The chemical problem at this site is a mixed surface. On the target, a choloylglycine hydrolase/NAAA C-terminal domain-containing protein, a largely helical stretch sets aromatic and aliphatic side chains among amides and charges. A binder has to cover the greasy parts without leaving nearby polar groups stripped of water and short of partners.

Target sequence: MCTRVLNNLNRKYIATARNMDWMFPLPTSLFTFDKGLNKIGMPISDNKKDNEKALKWCSKYASVVAMVGDEQSGWASSDGMNSMGLAANVLYDCNATYAKDQPCKEGQLSVLRWVQYVLDNFVFVKEVVSEFEQQKIELVSADVPNSDGKPATLHLSVSDVTGNSAIIEVYNGQFYIHSKDEYVVMTNDPSYDQQLKIDAYWKWQWSDENIAASHTIPGGPFSADRFERALFYISHMNAPTSHDEALAQAKSVVANACVPLGYNVQMTESPNISNTLWTTLVNHSEQKYYFSNARTANTIWVDLHTFDFNEPVKCLDMVTISSDNQVINNSYEGQVNELLTPVLDPYSPNLFIPDEICRIGA

Starting minibinder, 82 residues: MEFDDDEDDALDFPKDVFKEVFKLFKKSIGNDDLTFDEVRSNLELTIDFKSFVADFFMKNKDKFSKFEQKFLKYIFRNQFRF

Predicted structure:
């Protein structure tokens, strides 16, 4: 379960906030990627035919990405921002379905690499929309890293420096796109069209001009309630007068949508009861990416404007899992640009394609 | 054992409005035999009916006084919760 909120109340001061909610701890690291890196859309296979089907690209933009997983289980790009101020987030969507064997596709893209593909290639929401409307990419199912084979059923939100927004769902391998500037909230289920019908009902409930402090808003931790509560609050805030205020507003709205630590009312066969693990914030104009673990008071950020991309991909571990024990890296507070250290690119095609890496200067 | 005095008479304003809105909803989906209990037990129908209610009252708000609108919102909110 997750909540994403775009604050576009003032187009001068755009902020995106996202909670990551999950049933159990997930290993999580911050990665930075330079532009000019060769990427492959699928894990390298011993079967050369599989590698030929994989989507391939060279990154046009640098990025910072919250990656779920580790070297053993693999890496999922869950949330991030690029050097042009595009933000992309994948949230759990139990209704997402992927098609097998799709004809006439440009290539296969693992659902775990969807955010990285978007951040590497686009600047504006309209470009992302144009790409996925063509239905040329085969999005391929994969398991959530470190989760005993649970499928990653996901949907995507994007927001850009101009305050535009899109929501992209996938059903039977086809992309369904919702793009309007007022589509500032995404949670999990139901589908976005169904959630808009629920929202119409609540808008009618709230339309009385004389609703005082006695108005009712949905207070539950479930997806449809978190959507309505987040949207109600963000829609009734004064326009911000600074970047700091816009960030603070977005942060406060997602904090109200957090699922408290240790909350567990009921379990069903699907993971719809979870705790907030961490929160991210994006300052689109200044390209600052904030990360806060829910179990610490500390906040860190990466500033892409001043980041030294002098060499390969870099990483900072934020949450590691050892013998079912979660270790949270809480030694840092503030800007962590100098603390990231070089690692191999988890999405490099090196084993499939000759070792030349496309390098474009920052 | 009591006999019913009047079937669905006009003495209960919010109940009469609810019945009319639900009747129009059943027409809109082509299912005149649908019961409200069936709607409450089906997520897709609940979503569709809530959307229909919102559209009806937003389009017809001038037909109701401010007091009536407030009272109808209260009644519809309490008939089912999402």
């Amino acid at each position: 379960m997750c909540t994403r909120v775009l604050n576009n109340l003032n187009r001068k001061y755009i902020a995106t906030a996202r909670n990551m909610d999950w049933m159990f701890p997930l290993p999580t690291s911050l990665f930075t990627f330079d532009k000019g890196l060769n990427k492959i859309g699928m894990p390298i296979s011993d079967n050369k035919k599989d590698n030929e089907k994989a989507l391939k690209w060279c990154s046009k933009y640098a990025s910072v990405v919250a990656m779920v997983g580790d070297e053993q289980s693999g890496w999922a790009s869950s949330d991030g921002m690029n050097s042009m101020g595009l933000a992309a987030n994948v949230l759990y969507d139990c209704n997402a379905t992927y098609a097998k064997d799709q004809p006439c596709k440009e290539g296969q893209l693992s659902v775990l690499r969807w955010v990285q593909y978007v951040l590497d290639n686009f600047v504006f929401v309209k470009e992302v929309v144009s790409e996925f409307e063509q239905q040329k990419i085969e999005l391929v199912s994969a398991d959530v890293p470190n989760s005993d084979g649970k499928p990653a059923t996901l949907h995507l939100s994007v927001s850009d420096v101009t305050g535009n927004s899109a929501i992209i769902e996938v059903y039977n391998g086809q992309f369904y796109i919702h793009s309007k500037d007022e589509y500032v909230v995404m949670t999990n289920d139901p589908s976005y069209d169904q959630q808009l019908k629920i929202d119409a009902y609540w808008k009618w409930q709230w339309s009385d001009e004389n609703i005082a402090a006695s108005h009712t808003i949905p207070g539950g931790p479930f997806s449809a309630d978190r959507f309505e509560r987040a949207l109600f609050y963000i829609s009734h805030m004064n326009a911000p007068t600074s970047h700091d205020e816009a960030l603070a507003q977005a942060k406060s709205v997602v904090a109200n949508a957090c699922v408290p630590l240790g909350y567990n009312v009921q379990m069903t066969e699907s993971p719809n009861i979870s705790n907030t693990l961490w929160t991210t914030l994006v300052n689109h104009s200044e390209q600052k990416y904030y990360f806060s673990n829910a179990r610490t008071a500390n906040t860190i950020w990466v500033d892409l404007h001043t980041f030294d991309f002098n060499e390969p991909v870099k990483c900072l571990d934020m949450v590691t899992i050892s013998s079912d024990n979660q270790v949270i890296n809480n030694s840092y507070e503030g800007q962590v640009n100098e603390l990231l250290t070089p690692v191999l690119d988890p999405y490099s095609p090196n084993l499939f394609i000759p070792d030349e890496i496309c390098r474009i200067g920052a | 054992m009591e006999f019913d005095d009047d079937e669905d008479d006009a003495l209960d304003f919010p109940k009469d409005v609810f019945k009319e809105v639900f009747k129009l909803f059943k027409k809109s989906i082509g299912n005149d035999d649908l019961t409200f209990d069936e709607v409450r037990s089906n997520l897709e129908l609940t979503i569709d009916f809530k959307s229909f209610v919102a559209d009806f009252f937003m389009k017809n708000k001038d037909k109701f006084s401010k007091f009536e609108q407030k009272f109808l919102k209260y009644i519809f909110r309490n008939q089912f919760r999402f």

Structures and outcomes here are all computed, with a model's view of the interface, rather than an experiment, deciding each comparison. Each design is one edit to the baseline, the best design so far.

The first design has isoleucine in place of Glu44, a residue in the binder's third helix that hydrogen-bonds to the target's Gln194. Predicted binding is essentially unchanged, and the baseline stays. Isoleucine cannot make that bond and only grazes Gln194, which suggests the bond adds little.

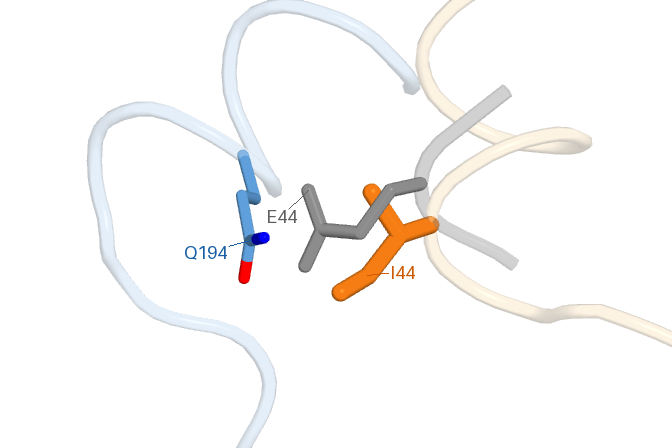
Isoleucine in place of Glu44 beside Gln194, with the old side chain gray, the new one orange and target residues blue. Throughout, dashed lines are the polar contacts of just the one model drawn; only those that persist from model to model count as bonds in the text.

Next comes asparagine in place of Arg77, in the binder's fourth helix. The arginine hydrogen-bonds to the target's Gln205 and lies against both Gln205 and Thr216. This design underperforms in silico and is set aside. The model cannot place it reliably on the target, so its contacts are unknown. Asparagine can form hydrogen bonds, but it may be too short to reach the same partners.

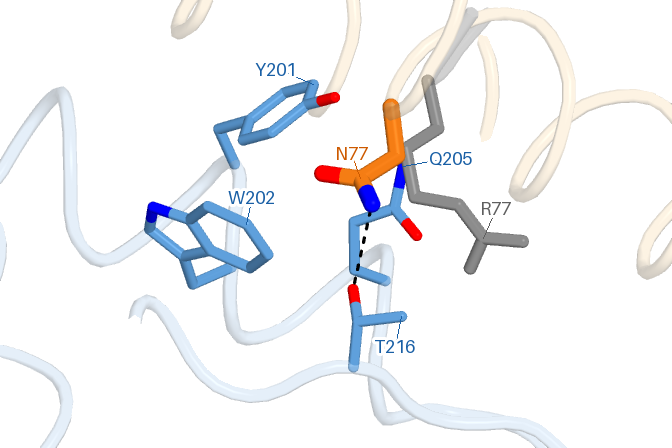
Asparagine in place of Arg77, with the target's Tyr201, Trp202, Gln205 and Thr216.

In the same helix, a design puts arginine in place of Gln69, which has no lasting contact with the target. Predicted binding is improved, and Arg69 enters the baseline. It forms a salt bridge with Asp208 in a target loop, while the binder's Lys73 gains a hydrogen bond to the backbone of the target's Ser207. A long, positive side chain probably reaches an acid that the neutral glutamine leaves unused, and may steady the neighboring contacts too.

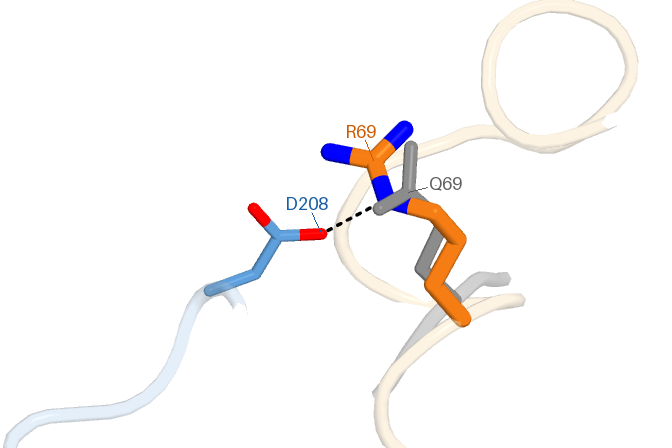
Arginine in place of Gln69, with the target's Asp208.

Back in the third helix, the edit is tryptophan in place of Met58, which in this baseline only brushes the target's Trp204 and Ser207. Predicted binding is much weaker, so the edit is dropped. No dependable bound arrangement emerges. One plausible reading is that a large, rigid indole does not fit at this edge of the interface.

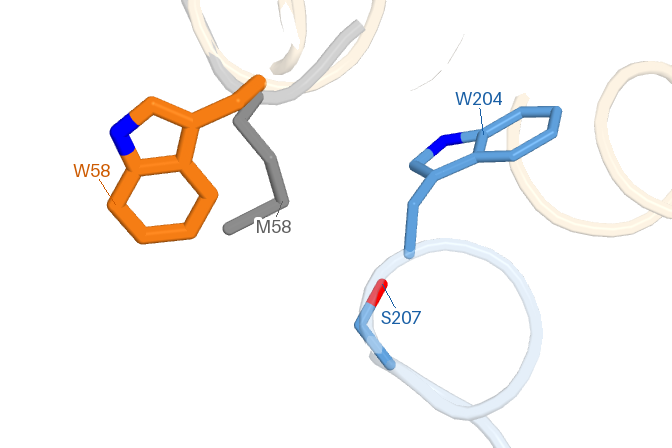
Tryptophan in place of Met58, laid onto the earlier design's pose, with the target's Trp204 and Ser207.

One residue earlier, a design has tyrosine in place of the binder's Phe57, whose ring rests on the target's Trp204. It underperforms badly in silico, and Phe57 stays. The model again finds no placement it trusts. Tyrosine adds only a hydroxyl, so the likely trouble is crowding, or the cost of burying a polar group without a partner.

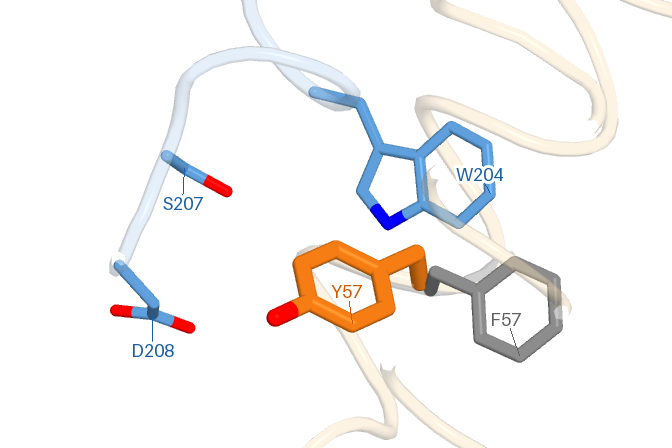
Tyrosine in place of Phe57, laid onto the earlier design's pose, with the target's Trp204, Ser207 and Asp208.

Another design tries glutamine in place of Met58, the binder residue that skims the target's Trp204 and Ser207. Predicted binding is stronger, and Gln58 joins Arg69 in the baseline. The glutamine makes no consistent target contact, although the binder's Lys50 now meets the target's Ile198. These contacts do not clearly explain the gain. Taken with the tryptophan result, it may mean that this position suits a flexible, polar side chain that can stay in water.

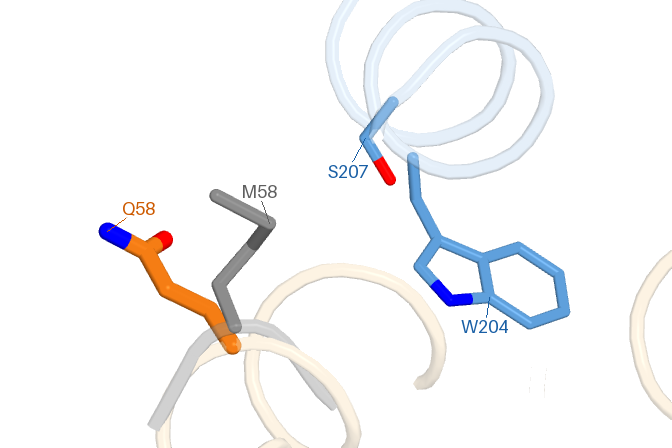
Glutamine in place of Met58, with the target's Trp204 and Ser207.

In the fourth helix, the edit is glutamate in place of Lys73. This lysine hydrogen-bonds to the backbone of the target's Trp204 and Ser207 and to the Ser207 side chain, and forms a salt bridge with Asp208. It also lies along Trp204 and Gln205, with a backbone hydrogen bond to the latter. Predicted binding is sharply reduced, and the baseline holds. The design has no reliable placement. Glutamate presumably fails to replace the lysine as a hydrogen-bond donor, and its charge would repel Asp208.

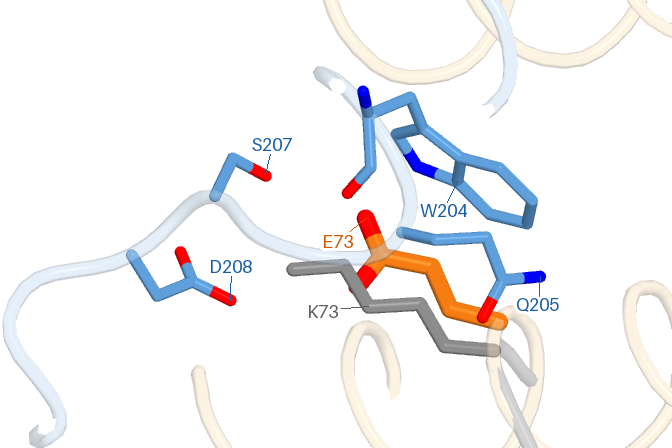
Glutamate in place of Lys73, laid onto the earlier design's pose, with the target's Trp204, Gln205, Ser207 and Asp208.

A turn along that helix, a design has isoleucine in place of Arg77, which touches the target's Gln205 and Thr216 and hydrogen-bonds to the former. Predicted binding is weaker, so the arginine remains. Isoleucine keeps contact with both residues but loses the hydrogen bond. Since asparagine also falls short, the position seems to need length and a polar tip together.

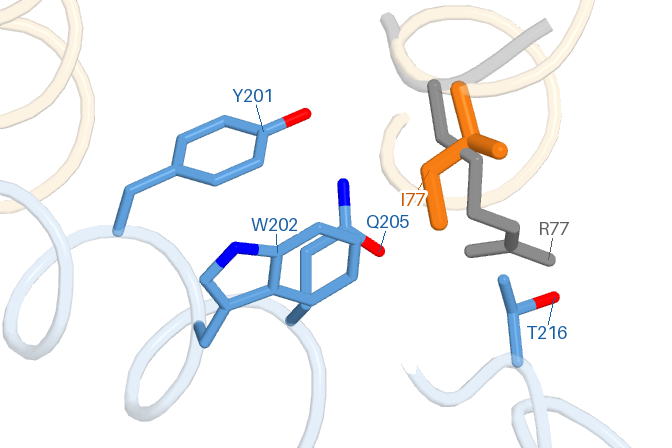
Isoleucine in place of Arg77, with the target's Tyr201, Trp202, Gln205 and Thr216.

The next edit is glycine in place of Ser51, a third-helix residue set against the target's Lys197. The design underperforms in silico and is not kept. Glycine makes only faint contact with Lys197. The loss may reflect the missing side chain, glycine's tendency to loosen a helix, or both.

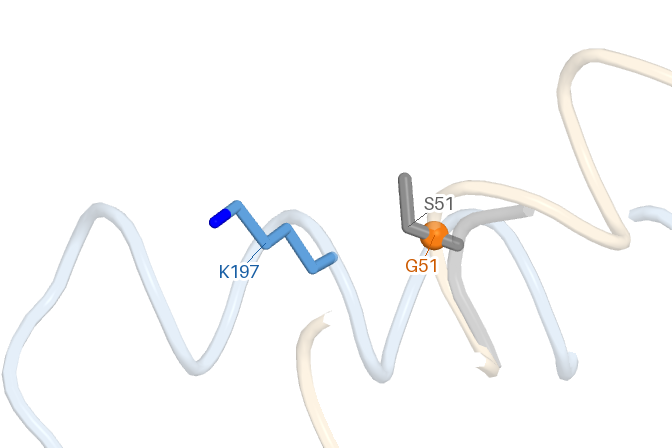
Glycine in place of Ser51, with the target's Lys197.

Then comes serine in place of Lys73, the binder residue engaging the target's Trp204, Gln205, Ser207 and Asp208. Predicted binding is far weaker, and the lysine is retained. The model cannot settle on a bound arrangement. Serine carries no charge, so repulsion alone cannot account for both losses at this position. More likely, the lysine's reach and positive tip are themselves needed.

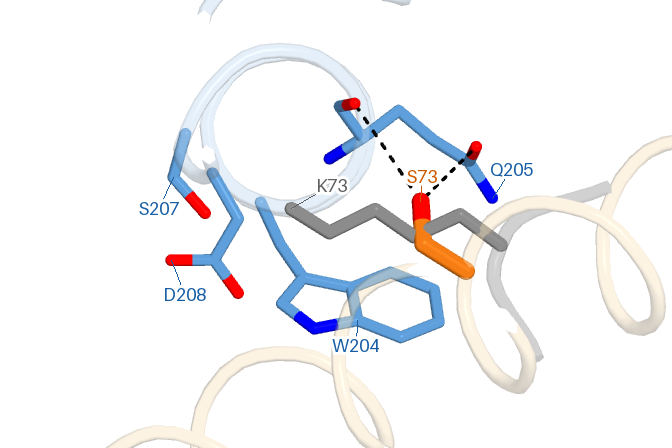
Serine in place of Lys73, with the target's Trp204, Gln205, Ser207 and Asp208.

Next door, a design puts isoleucine in place of the binder's Leu72, which has only marginal contact with the target's Trp204. It outperforms the baseline in silico, and Ile72 is carried forward. The new side chain sits properly against Trp204. As the two residues are isomers, the gain probably comes from shape, with branching nearer the backbone bringing nonpolar surface up to the indole.

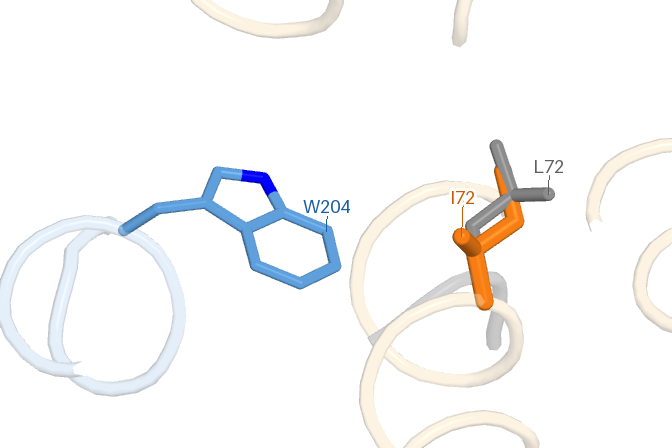
Isoleucine in place of Leu72, with the target's Trp204.

In the third helix, the edit is methionine in place of Phe57, the ring against the target's Trp204. Predicted binding is greatly reduced, and the baseline stands. Methionine still contacts Trp204, while at the binder's tail Phe80 gains contact with the target's Tyr201 and Phe82 loses it. Merely touching Trp204 appears insufficient. Together with the tyrosine result, this points to a need for a flat, wholly nonpolar ring.

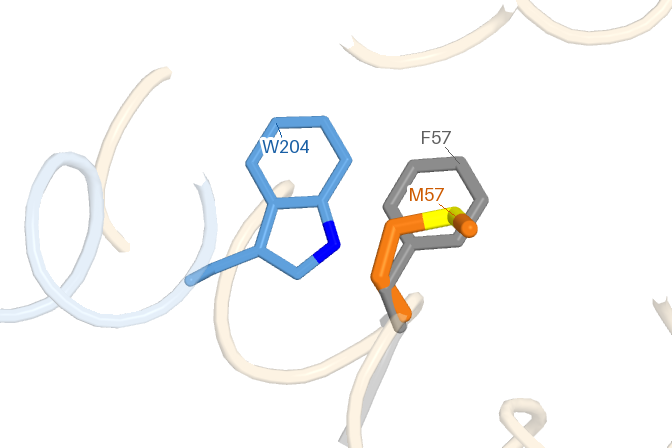
Methionine in place of Phe57, with the target's Trp204.

A turn away, a design has glycine in place of the binder's Ala54, which nestles against the target's Ala200. Predicted binding is much weaker, and Ala54 stays. Glycine only grazes Ala200, Tyr201 and Trp204, and a new hydrogen bond from the binder's Arg77 to the target's Thr216 does not compensate. Removing the methyl probably leaves a gap and makes the helix less stable.

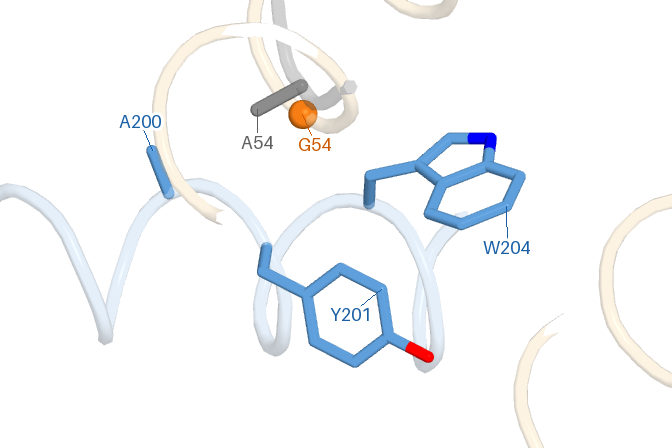
Glycine in place of Ala54, with the target's Ala200, Tyr201 and Trp204.

The best design overall carries Gln58, Arg69 and Ile72. It far outperforms the start in silico, and its interface is modelled with confidence.

Final sequence: MEFDDDEDDALDFPKDVFKEVFKLFKKSIGNDDLTFDEVRSNLELTIDFKSFVADFFQKNKDKFSKFERKFIKYIFRNQFRF

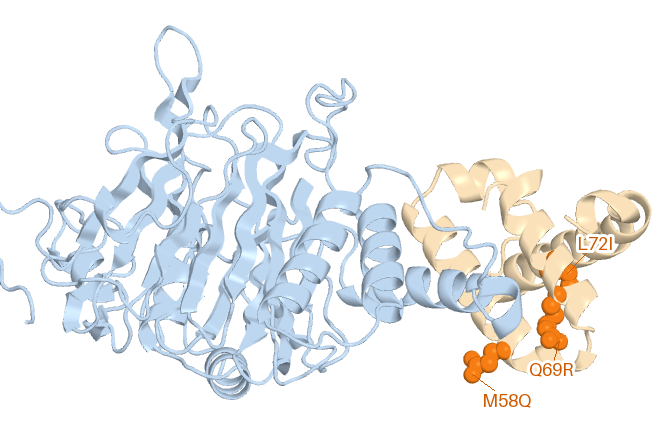
The whole final complex, with the target pale blue, the binder pale orange and side chains that differ from the start as orange spheres.

The predictions favor a binder that surrounds the target's Trp204 with well-fitted nonpolar side chains: phenylalanine at 57 and isoleucine at 72, alongside the untested Val53 and Phe76. They favor long, positive side chains on the fourth helix, with Lys73 engaging the target's Trp204 to Asp208 stretch, Arg69 pairing with Asp208, and Arg77 reaching Gln205. The binder's small Ala54 and Ser51 suit the close approach to the target's Ala200 and Lys197, and glutamine suits position 58. The binder's Ile47, Lys50 and Phe82 complete the modelled interface but are untested, while position 44 appears tolerant. The changes to avoid, on these predictions, are glycine at 51 or 54, tyrosine or methionine at 57, a bulky ring at 58, and shorter, uncharged or acidic replacements for Lys73, as well as short, uncharged ones for Arg77.